# Nanobody mutations at the interface with an XRE family regulator

The target is an XRE family transcriptional regulator from Burkholderiaceae.

Target sequence: MTDFGKFVRARRKVLKLTQTELARRLGVDDAYVSAIERGVRTPGDVVFIDQLGRALALDIDGRLELEEVAESSKRLLRLSDPLPLYKYRVIAALVGDQALTEADMETIAKVHAAIVQIRNATASTASIDSGGAM

Starting nanobody, numbered sequentially along the chain: QVQLVESGGGSVQPGESLRLSCQASGRSISKFLMAWYRQAPGKQRELVARISKFGRTYYGDSAWGRFTISRDNTRNTVYLQMTSLNVEDTAVYYCNGKVFRYTPDGSADDYWGRGTQVTVSS

In silico complex, binder last:
């Protein structure tokens, strides 16, 4: 279940709408709403996201969140050519491992964040300047 | 629990600049929609600026072109750079953080700071 699907389901329930009622507001069938909420279907285009925001009666904060979870819930990643083989091998291994859990992926993300922090700390120590406070 | 603490307020003359800071504690703001609001005496609280968790910004009409919101997730801090201040900018400025919980109850957590006074007078 994607963050997009979770957001849509949660907001629909706050409004006390059935999937059928939301589908009617959107001009789509129930199966489409169900697929969105289950994360089986990727988020639609900008026009659909705008219609969805109105159908869910979102305020500006909610519209911003909807747009952001729609973008982050896309399942397609376009890789640049050339991708170094060492990066490709790691990506392919992770994608191919169907036994990885959400907790496993969070651990991997933490390792990546730690690498970034070490890299940034090393760079800051090597080239400290007075302009960083702003 | 999340605490938001504003700082950087004070008294300045028209045309001057101030930078407000909002330090969060208790939880990382990396997933938060952050905002600055202000409330002048006798007026309703109004939006000044928002910044999404991915850095996208939105400005209220009174702030557009003069104020800049930014965030530094590594310092757990949000900033409001205010330039070309005028008397109408006199208000208490509040930091706001909102995080959506993608759960069936549809709840979002909403946190407010105590505010910092900005006074613009000649």
């Amino acid at each position: 279940m994607t963050d997009f699907g979770k957001f849509v389901r949660a907001r629909r329930k706050v409004l006390k709408l059935t999937q059928t009622e939301l589908a009617r507001r959107l001009g789509v069938d129930d199966a489409y709403v169900s697929a969105i909420e289950r994360g089986v279907r990727t988020p639609g285009d900008v026009v659909f996201i705008d219609q969805l925001g109105r159908a869910l009666a979102l305020d500006i904060d909610g519209r911003l969140e909807l747009e952001e979870v729609a973008e982050s819930s896309k399942r397609l990643l376009r890789l640049s050519d050339p991708l170094p083989l060492y990066k490709y091998r790691v990506i392919a291994a992770l994608v191919g491992d169907q036994a990885l859990t959400e907790a496993d992926m969070e651990t991997i993300a933490k390792v990546h964040a730690a690498i970034v922090q070490i890299r940034n700390a090393t760079a800051s120590t090597a080239s400290i300047d007075s302009g960083g406070a702003m | 629990q999340v605490q938001l603490v504003e700082s950087g307020g004070g008294s300045v003359q028209p045309g001057e600049s101030l930078r407000l800071s909002c330090q969060a504690s208790g939880r990382s703001i990396s997933k938060f929609l952050m905002a600055w609001y202000r409330q002048a005496p006798g007026k309703q609280r109004e939006l000044v600026a928002r910044i999404s968790k991915f850095g996208r910004t939105y400005y209220g009409d009174s702030a557009w072109g003069r104020f800049t919101i930014s965030r530094d997730n590594t310092r757990n801090t949000v900033y409001l750079q205010m330039t070309s201040l005028n008397v109408e900018d006199t208000a208490v400025y509040y930091c706001n953080g909102k995080v959506f919980r993608y759960t069936p109850d549809g709840s979002a957590d909403d946190y407010w700071g105590r505010g910092t006074q900005v006074t613009v007078s000649s």

All structures and effects on binding described here are computed predictions and have not been tested experimentally.

1. R56Y, in CDR2, is predicted to weaken binding greatly relative to the starting nanobody, which remains the current lead. R56 lies against target E67 and forms a salt bridge with it, whereas the mutant cannot be placed reliably on the target. Losing this charge pair is a likely cause.

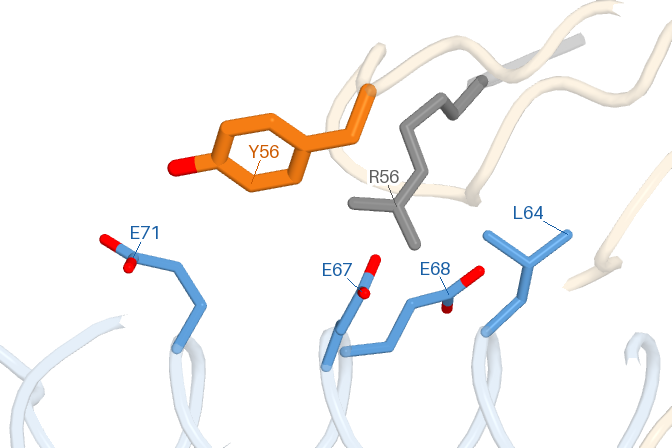
R56Y, with the old side chain in gray, the new one in orange, and target L64, E67, E68 and E71 in blue. In every panel, a dashed line is a polar contact in that particular model; the discussion ignores those that don't recur across predictions.

2. The CDR2 double mutant R50Y/S52V comes out far behind in the prediction. In the current lead, R50 touches target I60 and forms a salt bridge with D61, while S52 hydrogen-bonds to target E68. The mutant lacks both the charge and the serine hydroxyl and has no dependable binding geometry, but either mutation could be responsible.

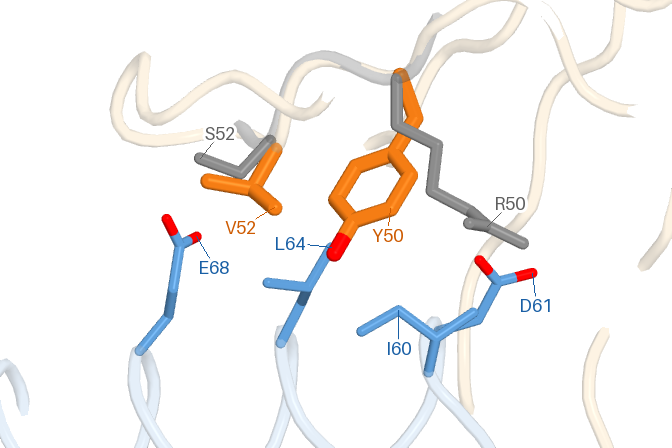
R50Y and S52V, overlaid on the earlier pose, with target I60, D61, L64 and E68.

3. With F100M and D105H in CDR3, predicted binding is sharply reduced. F100 rests on target F7, D61, G62 and E65, while D105 only grazes target V14. The lost aromatic ring is thus the likelier cause, although the mutations are not separated and the mutant's placement is uncertain.

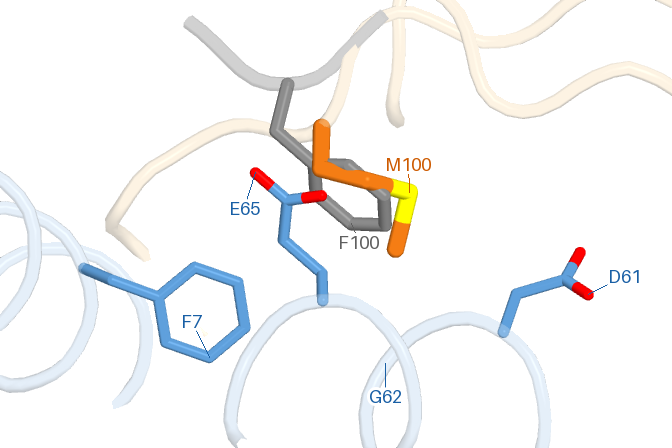
F100M, overlaid on the earlier pose, with target F7, D61, G62 and E65.

4. Combining S52L with F100L is predicted to be strongly deleterious, and no convincing complex emerges. Leucine can reproduce neither the hydrogen bond from S52 to target E68 nor the flat face of F100. Either loss, or both, may account for the result.

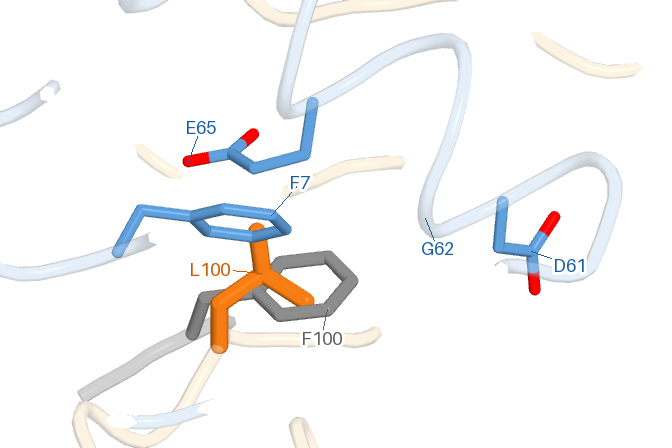
F100L, superimposed on the earlier pose, beside target F7, D61, G62 and E65.

5. Y58F in CDR2 with F100W in CDR3 is predicted to strengthen binding, and this mutant becomes the current lead. Y58 has no consistent partner, but F58 meets the hydrophobic target residue L64. W100 covers the same target residues as F100 with a larger ring, while binder Y102 loses contact with target V69. Better nonpolar packing at either mutated site could explain the gain.

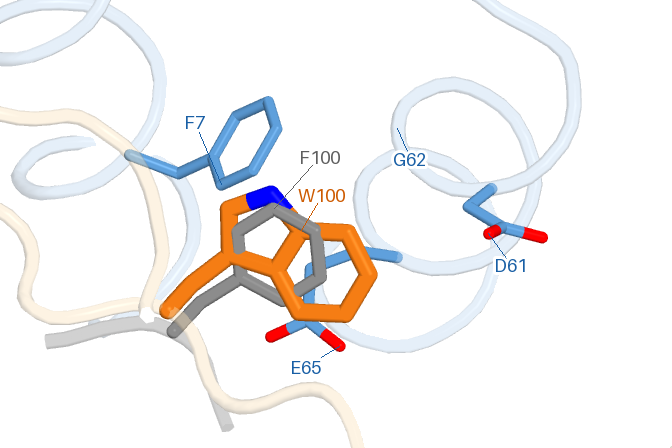
F100W with target F7, D61, G62 and E65.

6. Y102R, in CDR3, comes out far behind in the prediction. Y102 sits against target D3, K6 and F7 and hydrogen-bonds to E65, whereas the mutant has no well-defined position on the target. A flexible, charged side chain appears to replace this ring poorly, despite the acidic neighbours.

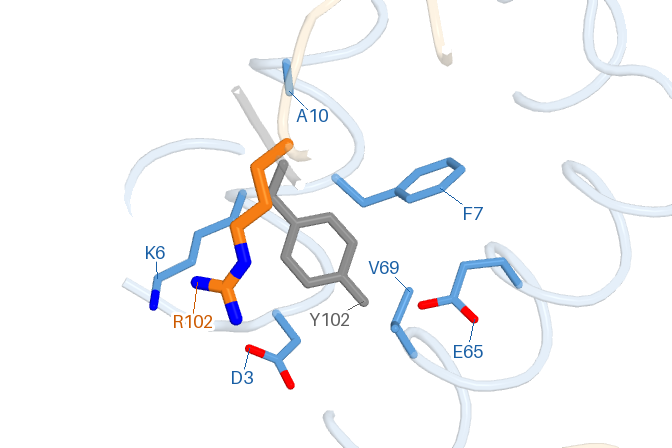
Y102R, overlaid on the earlier pose, with target D3, K6, F7 and E65.

7. With F54S in CDR2, predicted binding is improved, and the mutation is carried forward. F54 leans on target E68 and S72; S54 instead hydrogen-bonds to E68 through both backbone and side chain. Binder K53 also gains contact with E68. A small polar residue seems to suit this carboxylate better than a hydrophobic ring.

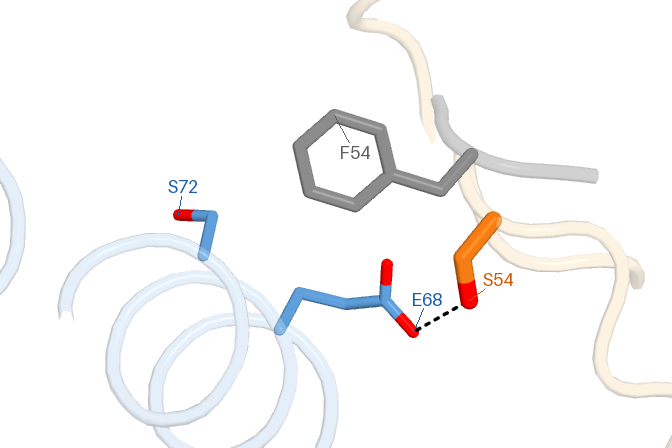
F54S with target E68 and S72.

8. Y102F is predicted to weaken binding. The ring still touches target K6 and F7, but the contact with D3 and the hydrogen bond to E65 disappear. Since only the hydroxyl is removed, that group probably contributes to the interface.

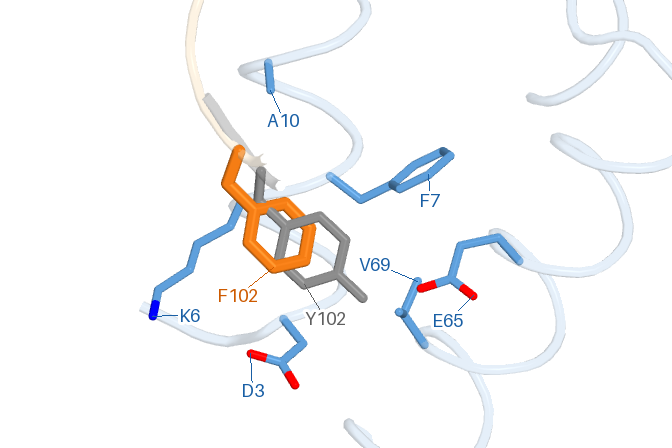
Y102F among target D3, K6, F7 and E65.

9. Y102W is predicted to be deleterious. Tryptophan keeps the contacts with target D3, K6 and F7 and also reaches V69, but makes no hydrogen bond to E65. Broader packing apparently does not compensate for that loss.

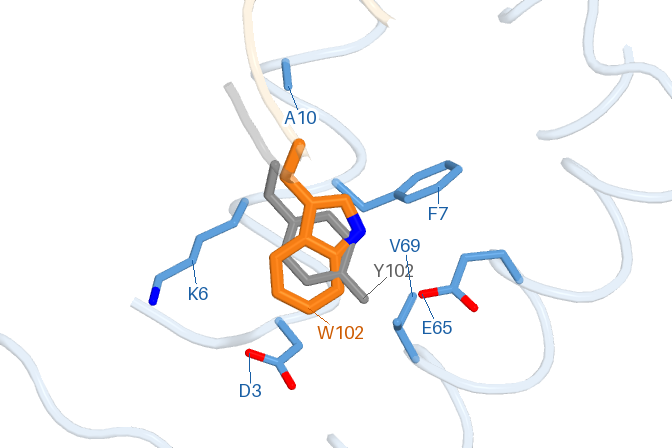
Y102W with target D3, K6, F7, E65 and V69.

10. S52T comes out ahead in the prediction and joins the current lead. Threonine preserves the hydrogen bond to target E68 and adds contact with target L64, although binder L33 ceases to touch L64. The extra methyl group plausibly supplies packing while the hydroxyl, absent from the earlier valine and leucine, keeps its partner.

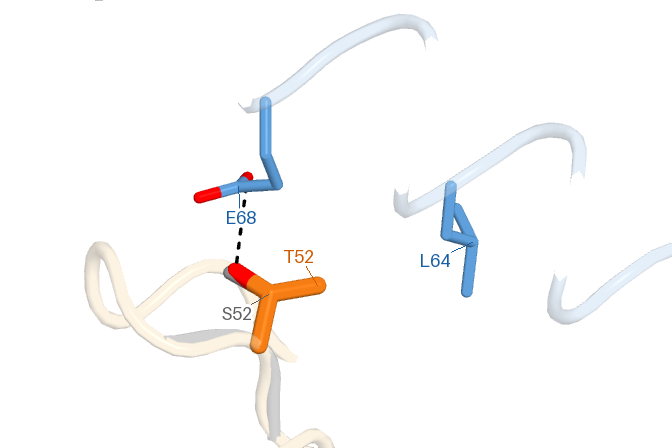
S52T with target L64 and E68, the earlier binder overlaid on the new pose.

11. Predicted binding is reduced by Y102H. Histidine stays against target D3, K6 and F7 but loses the hydrogen bond to E65, perhaps because its polar atoms do not extend as far as the tyrosine hydroxyl.

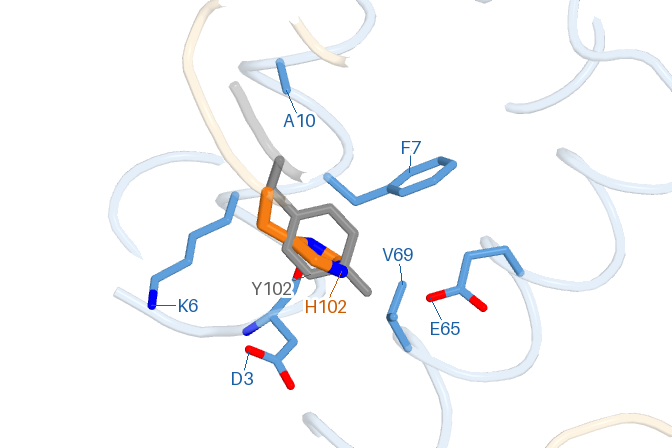
Y102H beside target D3, K6, F7 and E65.

12. P104E, in CDR3, is predicted to be neutral and is not retained. Proline rests against target K13, whereas glutamate only brushes A10 and K13 and forms no salt bridge. Binder Y102 regains contact with target V69, so small losses and gains may cancel.

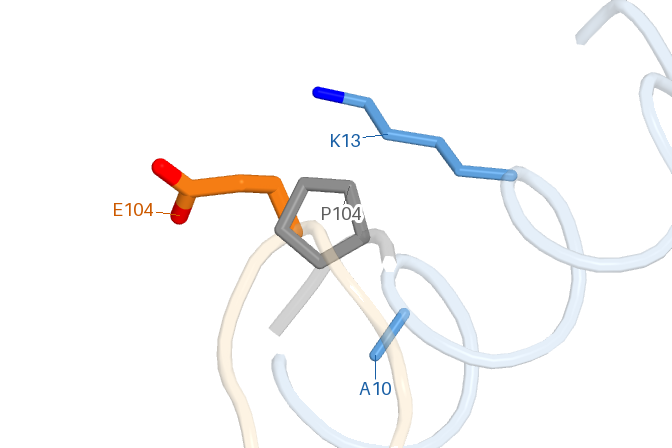
P104E with target A10 and K13.

13. L33I in CDR1, together with Y102R, is predicted to weaken binding greatly. I33 touches target D61 as leucine does. R102 keeps the contacts with target D3, K6 and F7 and replaces the tyrosine hydrogen bond with salt bridges to D3 and E65. These contacts do not explain the decline, although the earlier Y102R mutant points to arginine as the cause.

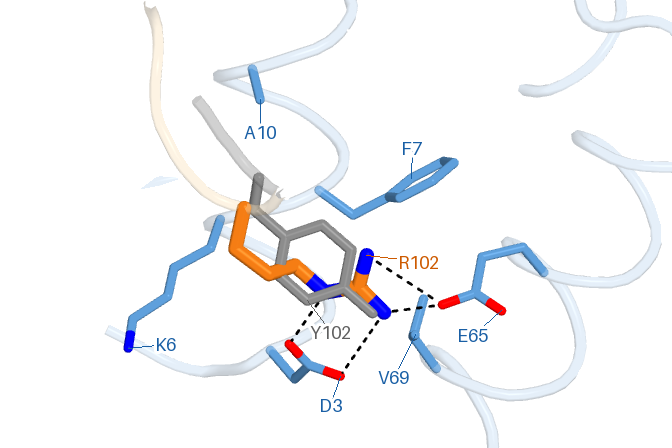
Y102R with target D3, K6, F7 and E65.

14. Y102V comes out behind in the prediction. Valine touches only target K6, giving up D3, F7 and the hydrogen bond to E65. It is probably too short to span the surface that tyrosine covers.

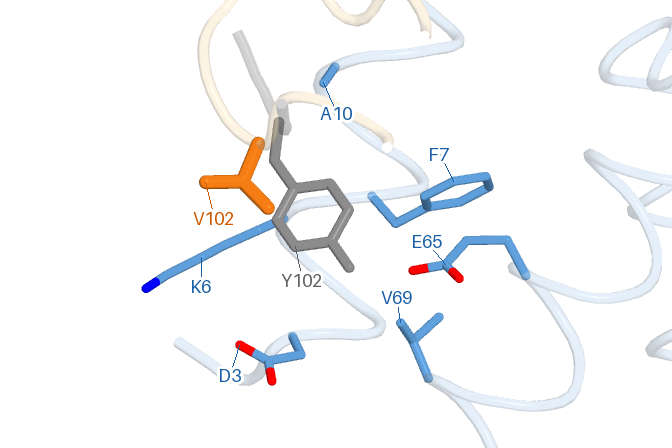
Y102V among target D3, K6, F7 and E65.

15. L33R in CDR1 with K53A in CDR2 is predicted to be deleterious. R33 exchanges packing on target D61 for a salt bridge, while A53 loses the lysine's salt bridge to target E65 and scarcely reaches E68. The new charge pair may add little because binder R50 and K98 already engage D61, but the two mutations are not tested apart.

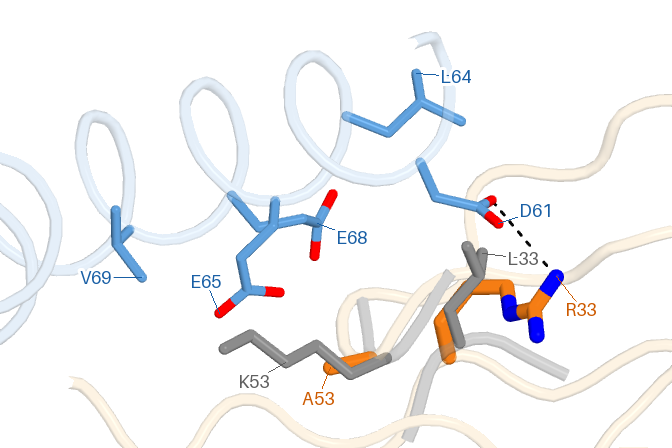
L33R and K53A with target D61, L64, E65, E68 and V69.

16. T103E, in CDR3, is predicted to strengthen binding and is kept. Threonine makes only glancing contact with target A10, whereas glutamate lies against target K6, and binder Y102 gains packing on target E65 and V69. Attraction to the lysine may help, although no salt bridge is modelled; a better-seated Y102 may also contribute.

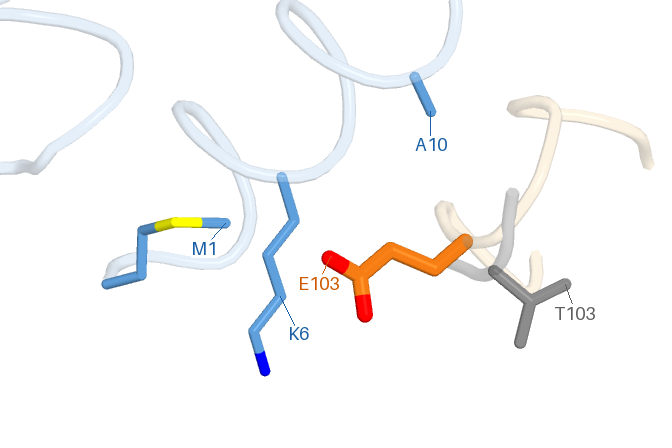
T103E with target M1, K6 and A10, the earlier binder overlaid on the new pose.

The best design overall carries S52T, F54S, Y58F, F100W and T103E. It comes out far ahead of the starting nanobody in the prediction, and its interface is modelled with confidence.

Final sequence: QVQLVESGGGSVQPGESLRLSCQASGRSISKFLMAWYRQAPGKQRELVARITKSGRTFYGDSAWGRFTISRDNTRNTVYLQMTSLNVEDTAVYYCNGKVWRYEPDGSADDYWGRGTQVTVSS

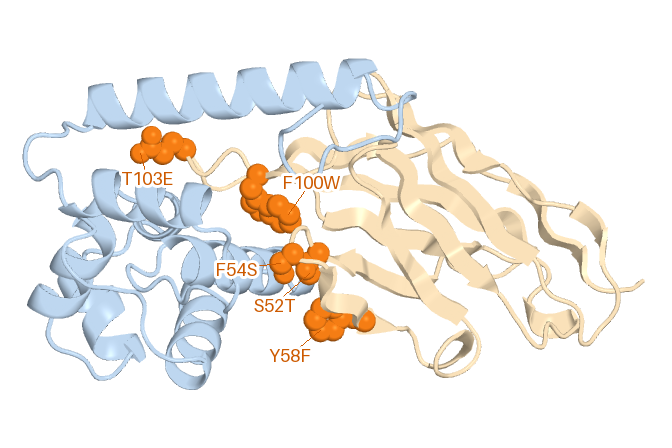
The final complex, with the target in pale blue, the nanobody in pale orange and the mutated side chains as orange spheres.

The predictions favor a binder that meets the target's acidic helix with positive charges and hydrogen-bond donors. Binder R50 and K98 pair with target D61, K53 with target E65, and R56 with target E67 and E68. Small hydroxyl-bearing residues at binder positions 52 and 54 also bond to E68. Nonpolar packing complements this network, with L33 on target D61, T52 and F58 on target L64, and a large aromatic residue at position 100 across target F7, D61, G62 and E65.

At binder position 102, tyrosine is preferred over every alternative tried, probably because it combines a ring against target K6 and F7 with a hydroxyl that reaches E65. Glutamate is favored beside it at position 103, near target K6. The predictions argue against replacing Y102 or exchanging R56 for tyrosine. On the less direct evidence of double mutants, they also discourage removing the charge at 50 or 53, the hydroxyl at 52 or the ring at 100. Extra positive charge is no guarantee of improvement, since the mutants with arginine at 33 or 102 fall behind in the prediction even when they form new salt bridges.